Scientist: The target is a ubiquitin-like protein from the Clupeocephala fishes, possibly a single domain of it: MTSQRDLDTVNLRLILVSGKTQDFTFSPNDSATDIARHVFENWPAGWEEESVSSPSILRLIFQGRFLHGNVTLGALKLPPGRTTVMHLVARETLPEPNSHGQRNREKTTESSCCLLL

The starting nanobody, numbered sequentially rather than by an antibody scheme, is: QVQLVESGGGLVQAGDSLTLSCAASGRTLSTYIMGWFRQHPGKEREFVASITATRGVPYYADSVKGRFTISRDDVKNMVYLQMNSLKPEDTAVYYCAALKYTTRYYSASSYDYWGQGTQVTVSS

Structure prediction before any mutation:
């Protein structure tokens, strides 16, 4: 039987766009917003070039999809005792699909200021 | 590989102030969440305060909010606990501890490094 600590923790490996990684231990009650805030408040050593101005820019990607900010780790039903990989990305403006076609082309002058993580 | 040493404990009277210090060696504290815990006689260690690494955001147990202040000086590799308006119920051994890469700052079992403790005794 796993120890009580193993049942109360979720191990994540966060991967930046740059390829840098860091392992974290969270609670099942931590939401995607809580994780972003934690990483912002405790920025890992070696990630200085990827710094961001606000935790609200940070997004988690799990299994190819963005997690909504209120989704908790417990809701994902992750395998206990295993490290789950997620991507951490920085977006000052979320990328938009070209769903409005012609008018969105006129907005190609939008800033390319998204931070690469 | 991180060694933590607390100092500044002692015997004081209710209403007094006291500052605890925690000196680290072996590695810099700059990437660690730092915490203070205390252990009353016959009881388990309980959370007192913590301070985040990069942003220096403090968190406090309800029993000490407004009276205690945690701070850090990463240049000196020090963490402090300013304790004001001390009460006899604050009597305990106080421990400094260090933690990385988890939101579980309130849980003693999550901390990787611990000091040996410093006694604070508050007489009425």
């Amino acid at each position: 039987m796993t120890s009580q600590r193993d049942l109360d923790t979720v191990n994540l490996r966060l991967i930046l766009v740059s390829g840098k990684t860091q392992d974290f231990t969270f609670s099942p009650n931590d939401s995607a917003t809580d994780i972003a805030r934690h990483v912002f408040e405790n920025w890992p050593a070696g990630w200085e070039e990827e710094s961001v101005s606000s935790p609200s820019i940070l997004r988690l990607i799990f299994q190819g999809r963005f997690l909504h900010g209120n989704v908790t780790l417990g809701a994902l039903k992750l395998p206990p005792g295993r490290t789950t990989v997620m991507h951490l990305v920085a977006r000052e403006t979320l990328p938009e699909p070209n769903s409005h076609g012609q008018r969105n082309r006129e907005k190609t002058t939008e800033s390319s200021c998204c931070l690469l993580l | 590989q991180v060694q933590l040493v607390e100092s500044g404990g002692g015997l004081v009277q209710a209403g007094d102030s006291l500052t605890l210090s925690c000196a680290a060696s072996g590695r810099t504290l700059s990437t660690y969440i730092m915490g203070w815990f205390r252990q009353h006689p016959g009881k388990e260690r309980e959370f007192v305060a913590s301070i985040t690494a990069t942003r220096g955001v403090p968190y406090y147990a309800d029993s000490v909010k407004g009276r205690f202040t945690i701070s850090r000086d990463d240049v000196k590799n020090m963490v402090y606990l300013q304790m004001n308006s001390l009460k006899p119920e604050d009597t305990a051994v106080y421990y400094c501890a260090a933690l990385k890469y988890t939101t579980r700052y309130y849980s003693a079992s999550s901390y990787d490094y611990w000091g040996q403790g410093t006694q604070v005794t508050v007489s009425s």

How does it sit?

Colleague: Every structure and binding outcome here is a prediction from a modelled complex, with nothing measured. The binder's CDR2 lies against target residues Phe40 to Trp43, at the end of a helix, and Ile33 of CDR1 touches the target's Asn42. CDR3 runs along a target strand, pairing backbone to backbone with Thr25, and reaches the loop holding Asp8 and Thr9.

Scientist: The first step is I33H, replacing the binder isoleucine that rests on target Asn42. Would it bind weaker than the starting design, or stronger?

Colleague: Much weaker, by the prediction. No reliable binding pose emerges. A polar ring may fit poorly where a branched hydrocarbon sat.

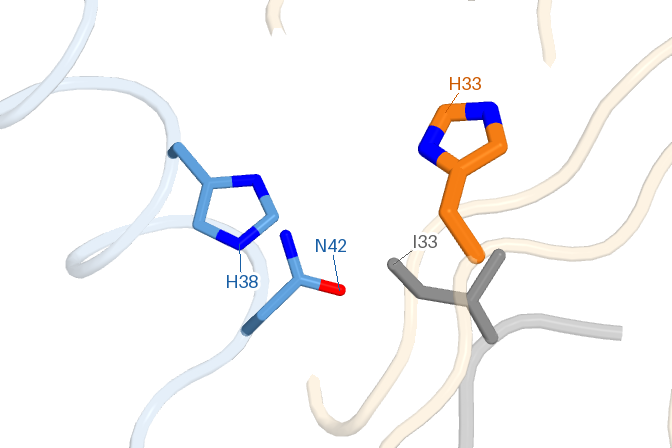
The I33H site with target His38 and Asn42, showing the old side chain in gray, the new in orange and target residues in blue. Throughout, dashed lines are the polar contacts of just the one model drawn; the text counts only contacts that most of the models share.

Scientist: Binder Tyr101 hydrogen-bonds to target Gln22, packs against Gln22, Phe24 and Pro44, and pairs its backbone with Thr25. Is Y101S worth pursuing?

Colleague: No, predicted binding is far worse, and the model cannot settle on a pose. Serine has a hydroxyl, but presumably lacks the reach and surface to replace the ring.

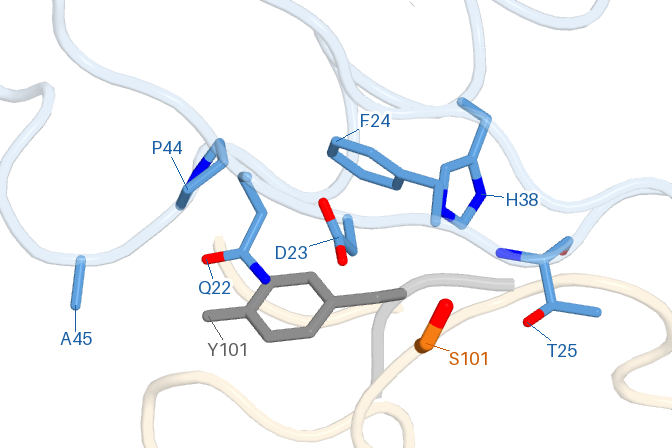
Y101S laid onto the earlier pose, with target Gln22 to Thr25, His38, Pro44 and Ala45.

Scientist: Y101F keeps the ring that meets target Phe24 and drops the hydroxyl. Would it bind less well than the running best?

Colleague: Yes, far less well in the model, again without a dependable pose. That suggests the hydroxyl matters too, perhaps through its bond to target Gln22.

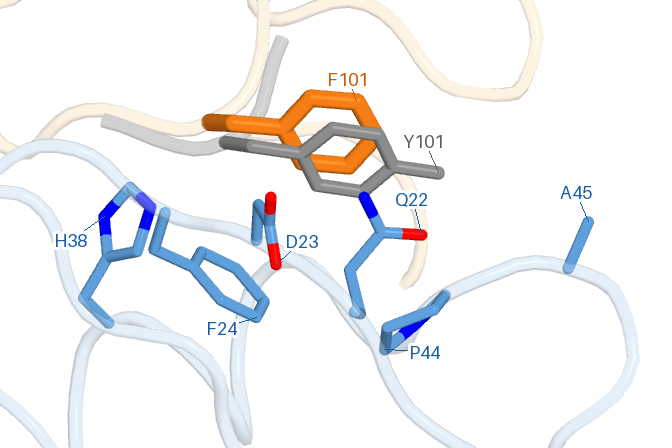
Y101F with target Gln22 to Phe24, His38, Pro44 and Ala45.

Scientist: Binder Ala53 makes a backbone hydrogen bond to target Asn42. Is A53Q weaker or stronger?

Colleague: Much weaker, most likely. Its placement is uncertain, but a longer side chain could disturb the close approach that the backbone bond needs.

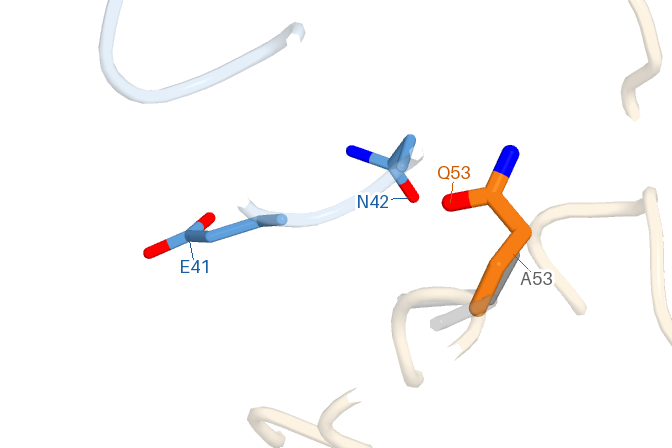
A53Q laid onto the earlier pose, with target Glu41 and Asn42.

Scientist: Binder Thr102 sits against target Thr25 and hydrogen-bonds to its backbone. Is T102H worth pursuing?

Colleague: No, it is expected to bind worse. No trustworthy pose is found, though histidine probably cannot reproduce threonine's short bond to the strand.

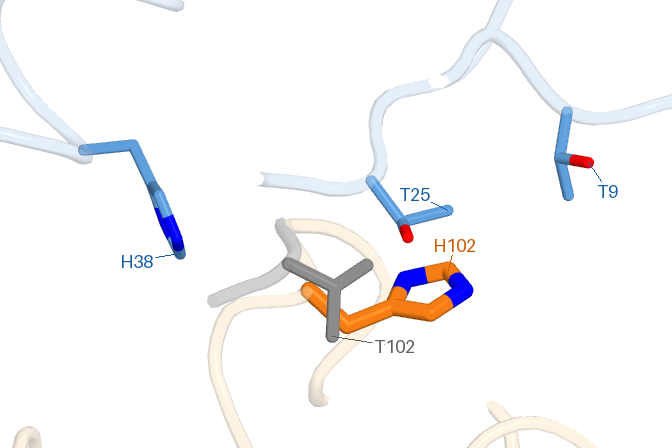
T102H with target Thr9, Thr25 and His38.

Scientist: Y101G removes the whole side chain that contacts target Gln22, Phe24 and Pro44. Would it bind less well?

Colleague: Yes, far less well, as computed, with no settled pose. Glycine offers nothing to pack with and may also loosen CDR3.

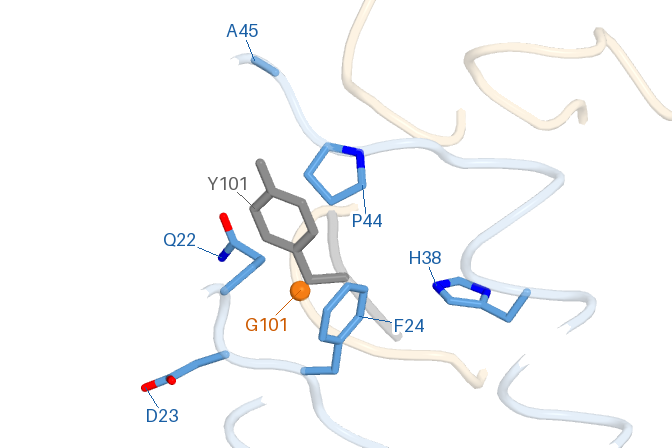
Y101G laid onto the earlier pose, with target Gln22 to Phe24, His38, Pro44 and Ala45.

Scientist: Binder Arg55 leans on target Phe40 and Glu41, bonds to the Phe40 backbone, and pairs its own backbone with Glu41. Does R55E come out weaker or stronger?

Colleague: Much weaker, the prediction says. The pose is unresolved, but placing a negative charge beside target Glu41 plausibly causes repulsion.

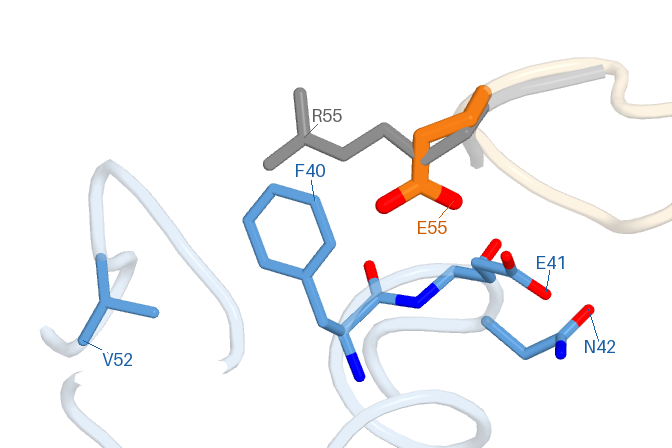
R55E laid onto the earlier pose, with target Phe40, Glu41, Asn42 and Val52.

Scientist: Binder Thr52 packs against target Glu41 and Asn42. Is T52S worth pursuing?

Colleague: Yes, it is predicted to bind better and becomes the running best. Serine keeps the Glu41 contact and gives up Asn42. Losing a methyl group may let CDR2 settle more comfortably, though the contacts alone don't explain the gain.

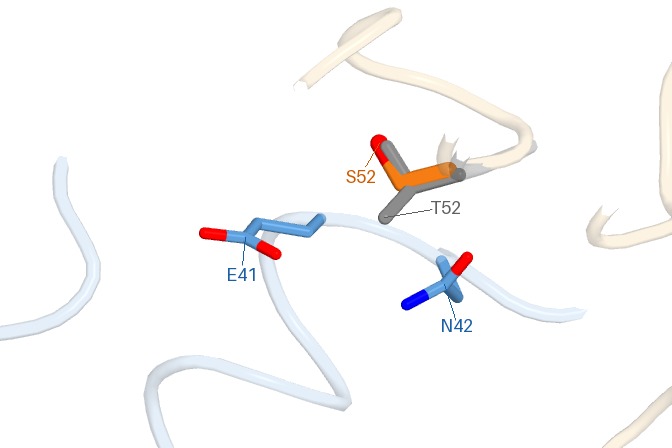
T52S with target Glu41 and Asn42.

Scientist: With Ser52 in place, binder Ala53 both packs against target Asn42 and bonds to it through the backbone. Would A53Y bind less well?

Colleague: Yes, far less well in the model. Tyrosine keeps those contacts and adds a hydrogen bond to target His38. However, binder Tyr101 loses target Gln22 and Pro44, and binder Arg55 loses a bond to the backbone of target Val52. As with glutamine, extra bulk seems to be the problem, here displacing other contacts.

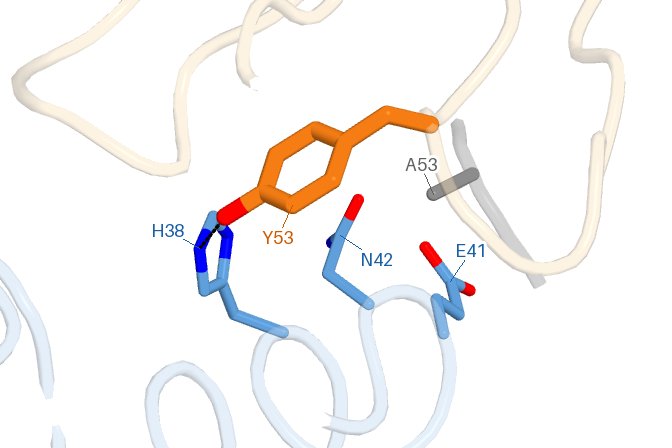
A53Y with target His38, Glu41 and Asn42.

Scientist: Binder Ser107, in CDR3, has no steady contact with the target. Is S107R weaker or stronger?

Colleague: Stronger, most likely, so it joins T52S in the running best. Arg107 makes no steady contact either, but binder Arg104 gains hydrogen bonds to target Ser27 and the Asp8 backbone. The effect may be indirect, through loop shape or a longer-range attraction to Asp8.

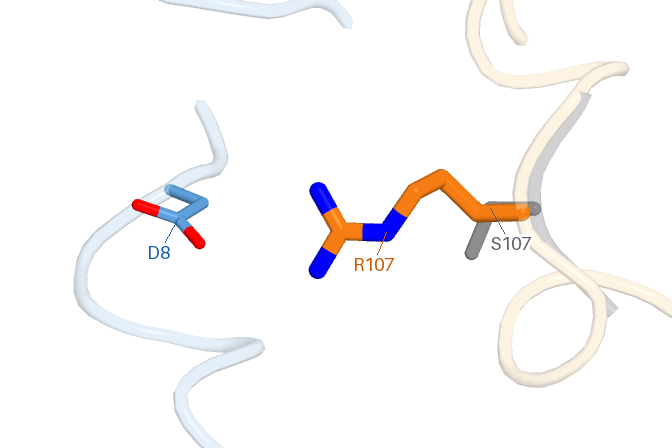
S107R with target Asp8.

Scientist: Binder Arg55 still rests on target Phe40 and Glu41. Is R55S worth pursuing?

Colleague: Not for binding, which is predicted to be about the same, so arginine stays. Serine loses Phe40 but keeps the packing and backbone pairing with Glu41. The positive charge looks dispensable, which suggests that glutamate's trouble was the negative charge it brought.

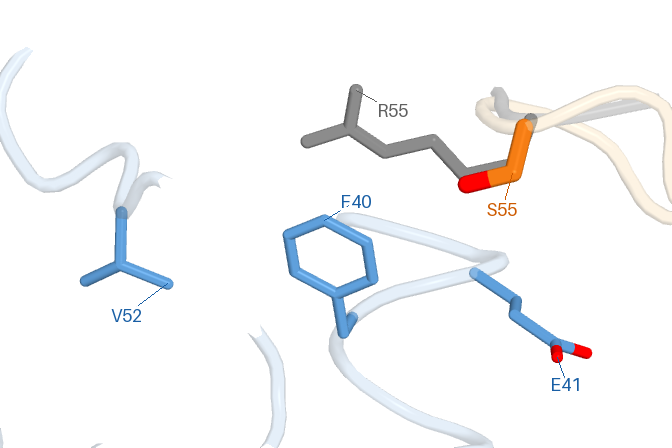
R55S with target Phe40, Glu41 and Val52.

Scientist: Y101T puts a short, branched side chain where tyrosine spans target Gln22, Phe24 and Pro44. Would it bind less well?

Colleague: Yes, far less well, by the prediction. Threonine only grazes the target, and the backbone pairing with Thr25 goes. Binder Thr54 picks up target Asn42, but binder Thr31, Thr102 and Arg104 all lose contacts. The tyrosine appears to position more than itself.

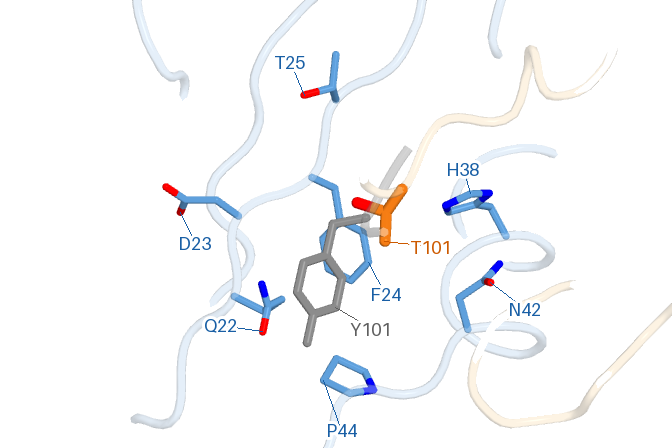
Y101T with target Gln22 to Thr25, His38, Asn42 and Pro44.

Scientist: Binder Tyr106 just brushes target Ser27. Is Y106F weaker or stronger?

Colleague: Probably neither; the modelled binding is roughly equal, and the mutation is not kept. Phenylalanine has no steady contact, and binder Thr31 slips off target Ala45 at no clear cost. This peripheral hydroxyl seems to contribute little.

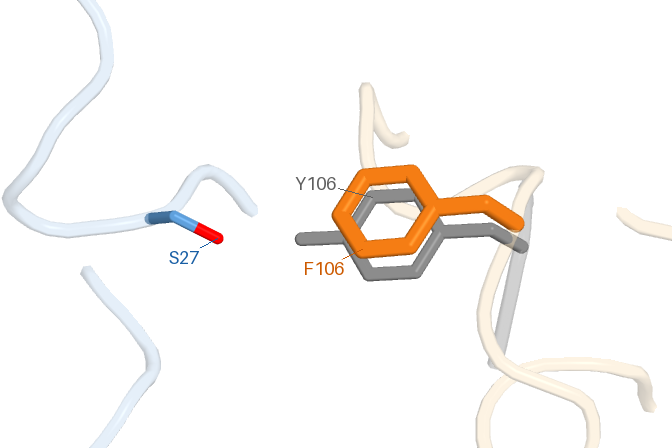
Y106F with target Ser27.

Scientist: Binder Tyr59 hydrogen-bonds to target Glu41. Is Y59H worth pursuing?

Colleague: No, computed binding is worse. Histidine makes no lasting contact with the target. It can donate a hydrogen bond, but is probably too short to reach that carboxylate.

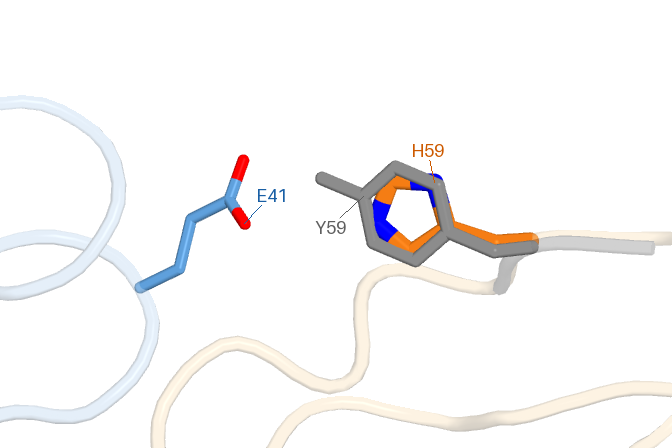
Y59H with target Glu41.

Scientist: Now Y101F is tried on the design carrying Ser52 and Arg107, where tyrosine still bonds to target Gln22 and packs against Phe24 and Pro44. Would it bind less well?

Colleague: Yes, less well in the prediction, though the drop is smaller than before. This time there is a pose. Phenylalanine keeps the packing on target Gln22 and Phe24 and the pairing with Thr25, but loses the Gln22 hydrogen bond and Pro44. The hydroxyl apparently helps seat the ring.

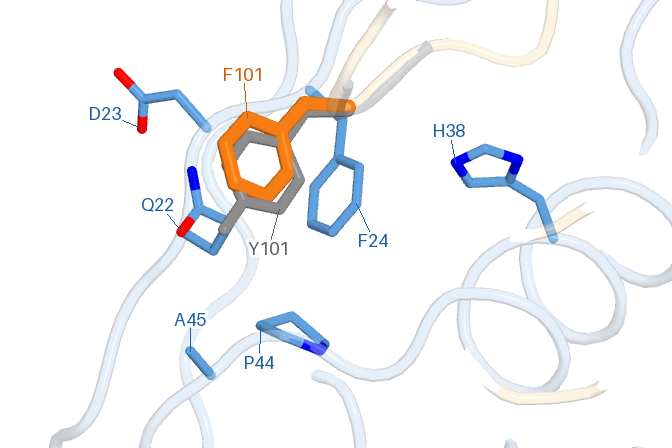
Y101F with target Gln22 to Phe24, His38, Pro44 and Ala45.

Scientist: Binder Arg104 packs against target Asp8 and Thr9, and hydrogen-bonds to Ser27 and the Asp8 backbone. Is R104L weaker or stronger?

Colleague: Stronger, the model says, and it enters the running best. Leucine gives up those bonds and only lightly touches target Thr9, Thr25 and Ser27, so the contacts don't account for the gain. Exposed hydrogen bonds compete with water, and these may have been worth little against the cost of holding a flexible arginine still.

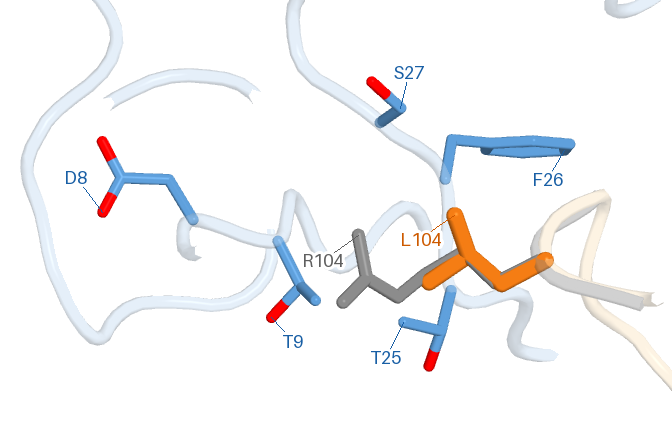
R104L with target Asp8, Thr9, Thr25, Phe26 and Ser27.

Scientist: L104V shortens the binder leucine that skims target Thr9, Thr25 and Ser27. Is it worth pursuing?

Colleague: No, it is expected to bind far worse. Valine skims the same residues, so again the contacts offer no explanation. Unlike leucine and arginine, it branches right next to the backbone, which might distort the loop.

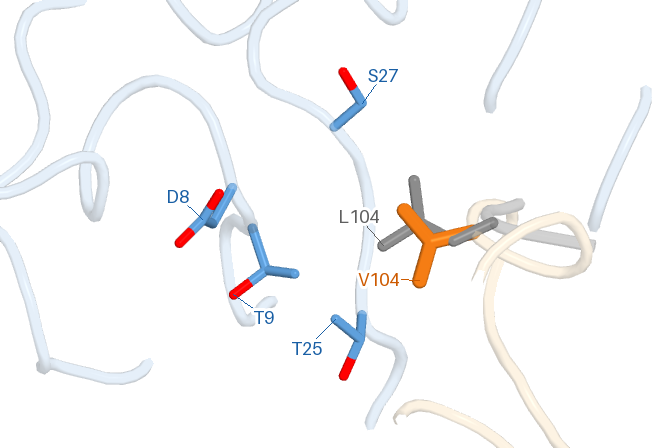
L104V with target Asp8, Thr9, Thr25 and Ser27.

Scientist: Y101A leaves a methyl group in place of the tyrosine on target Gln22, Phe24 and Pro44. Would it bind less well?

Colleague: Yes, far less well, as modelled. Alanine instead touches target Asn42 and makes a backbone bond to His38. Binder Thr102 takes over the Thr25 pairing and meets Gln22, Leu104 meets target Phe26, and binder Ala53 and Thr54 lose packing. CDR3 seems to slide out of register without the ring.

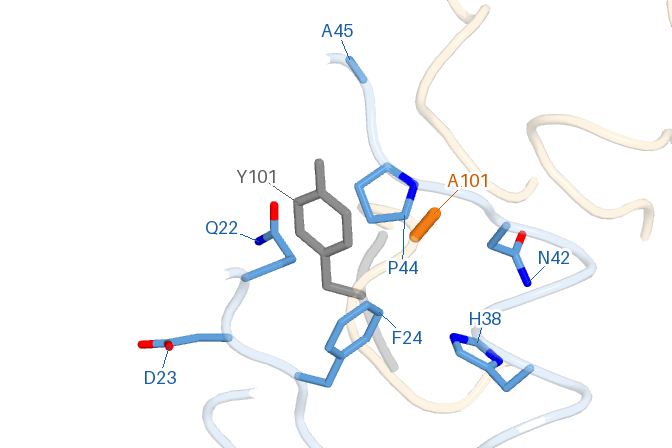
Y101A with target Gln22 to Phe24, His38, Asn42, Pro44 and Ala45.

Scientist: Which design comes out best overall?

Colleague: The one carrying T52S, S107R and R104L. It is predicted to bind far better than the start, with a confidently modelled interface. Its sequence is: QVQLVESGGGLVQAGDSLTLSCAASGRTLSTYIMGWFRQHPGKEREFVASISATRGVPYYADSVKGRFTISRDDVKNMVYLQMNSLKPEDTAVYYCAALKYTTLYYRASSYDYWGQGTQVTVSS

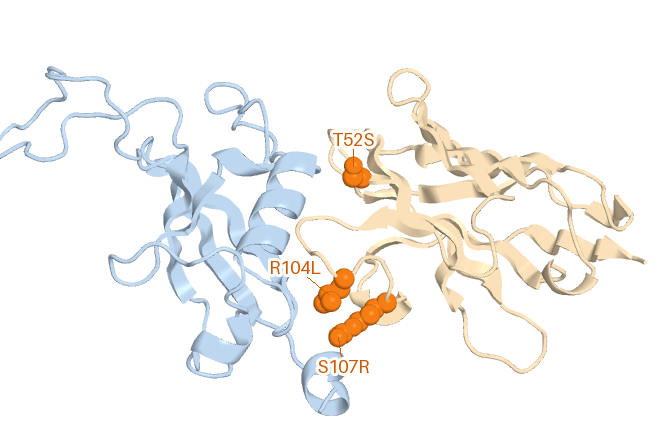
The whole final complex, with the target in pale blue, the binder in pale orange and side chains that differ from the start as orange spheres.

Scientist: So what does this target want from a binder?

Colleague: The predictions favor a CDR3 paired along the target's Thr25 strand and anchored by tyrosine at 101, with its ring on target Phe24 and Pro44 and its hydroxyl on Gln22. Every replacement tried there fares worse. Beside it, threonine is preferred to histidine at 102, and Thr103, never varied, contacts target Thr25, Phe26, Asp30 and His38.

Around target Glu41 and Asn42, they favor small binder side chains, serine at 52 and alanine at 53, along with isoleucine at 33 and a tyrosine at 59 long enough to reach Glu41. Position 55 accepts arginine or serine. At the edge, leucine at 104 and arginine at 107 help despite little direct contact, while 106 takes tyrosine or phenylalanine.

They argue against bulk at 53, a negative charge at 55, histidine at 33 or 59, valine at 104, and any new contact that comes at the price of unseating Tyr101.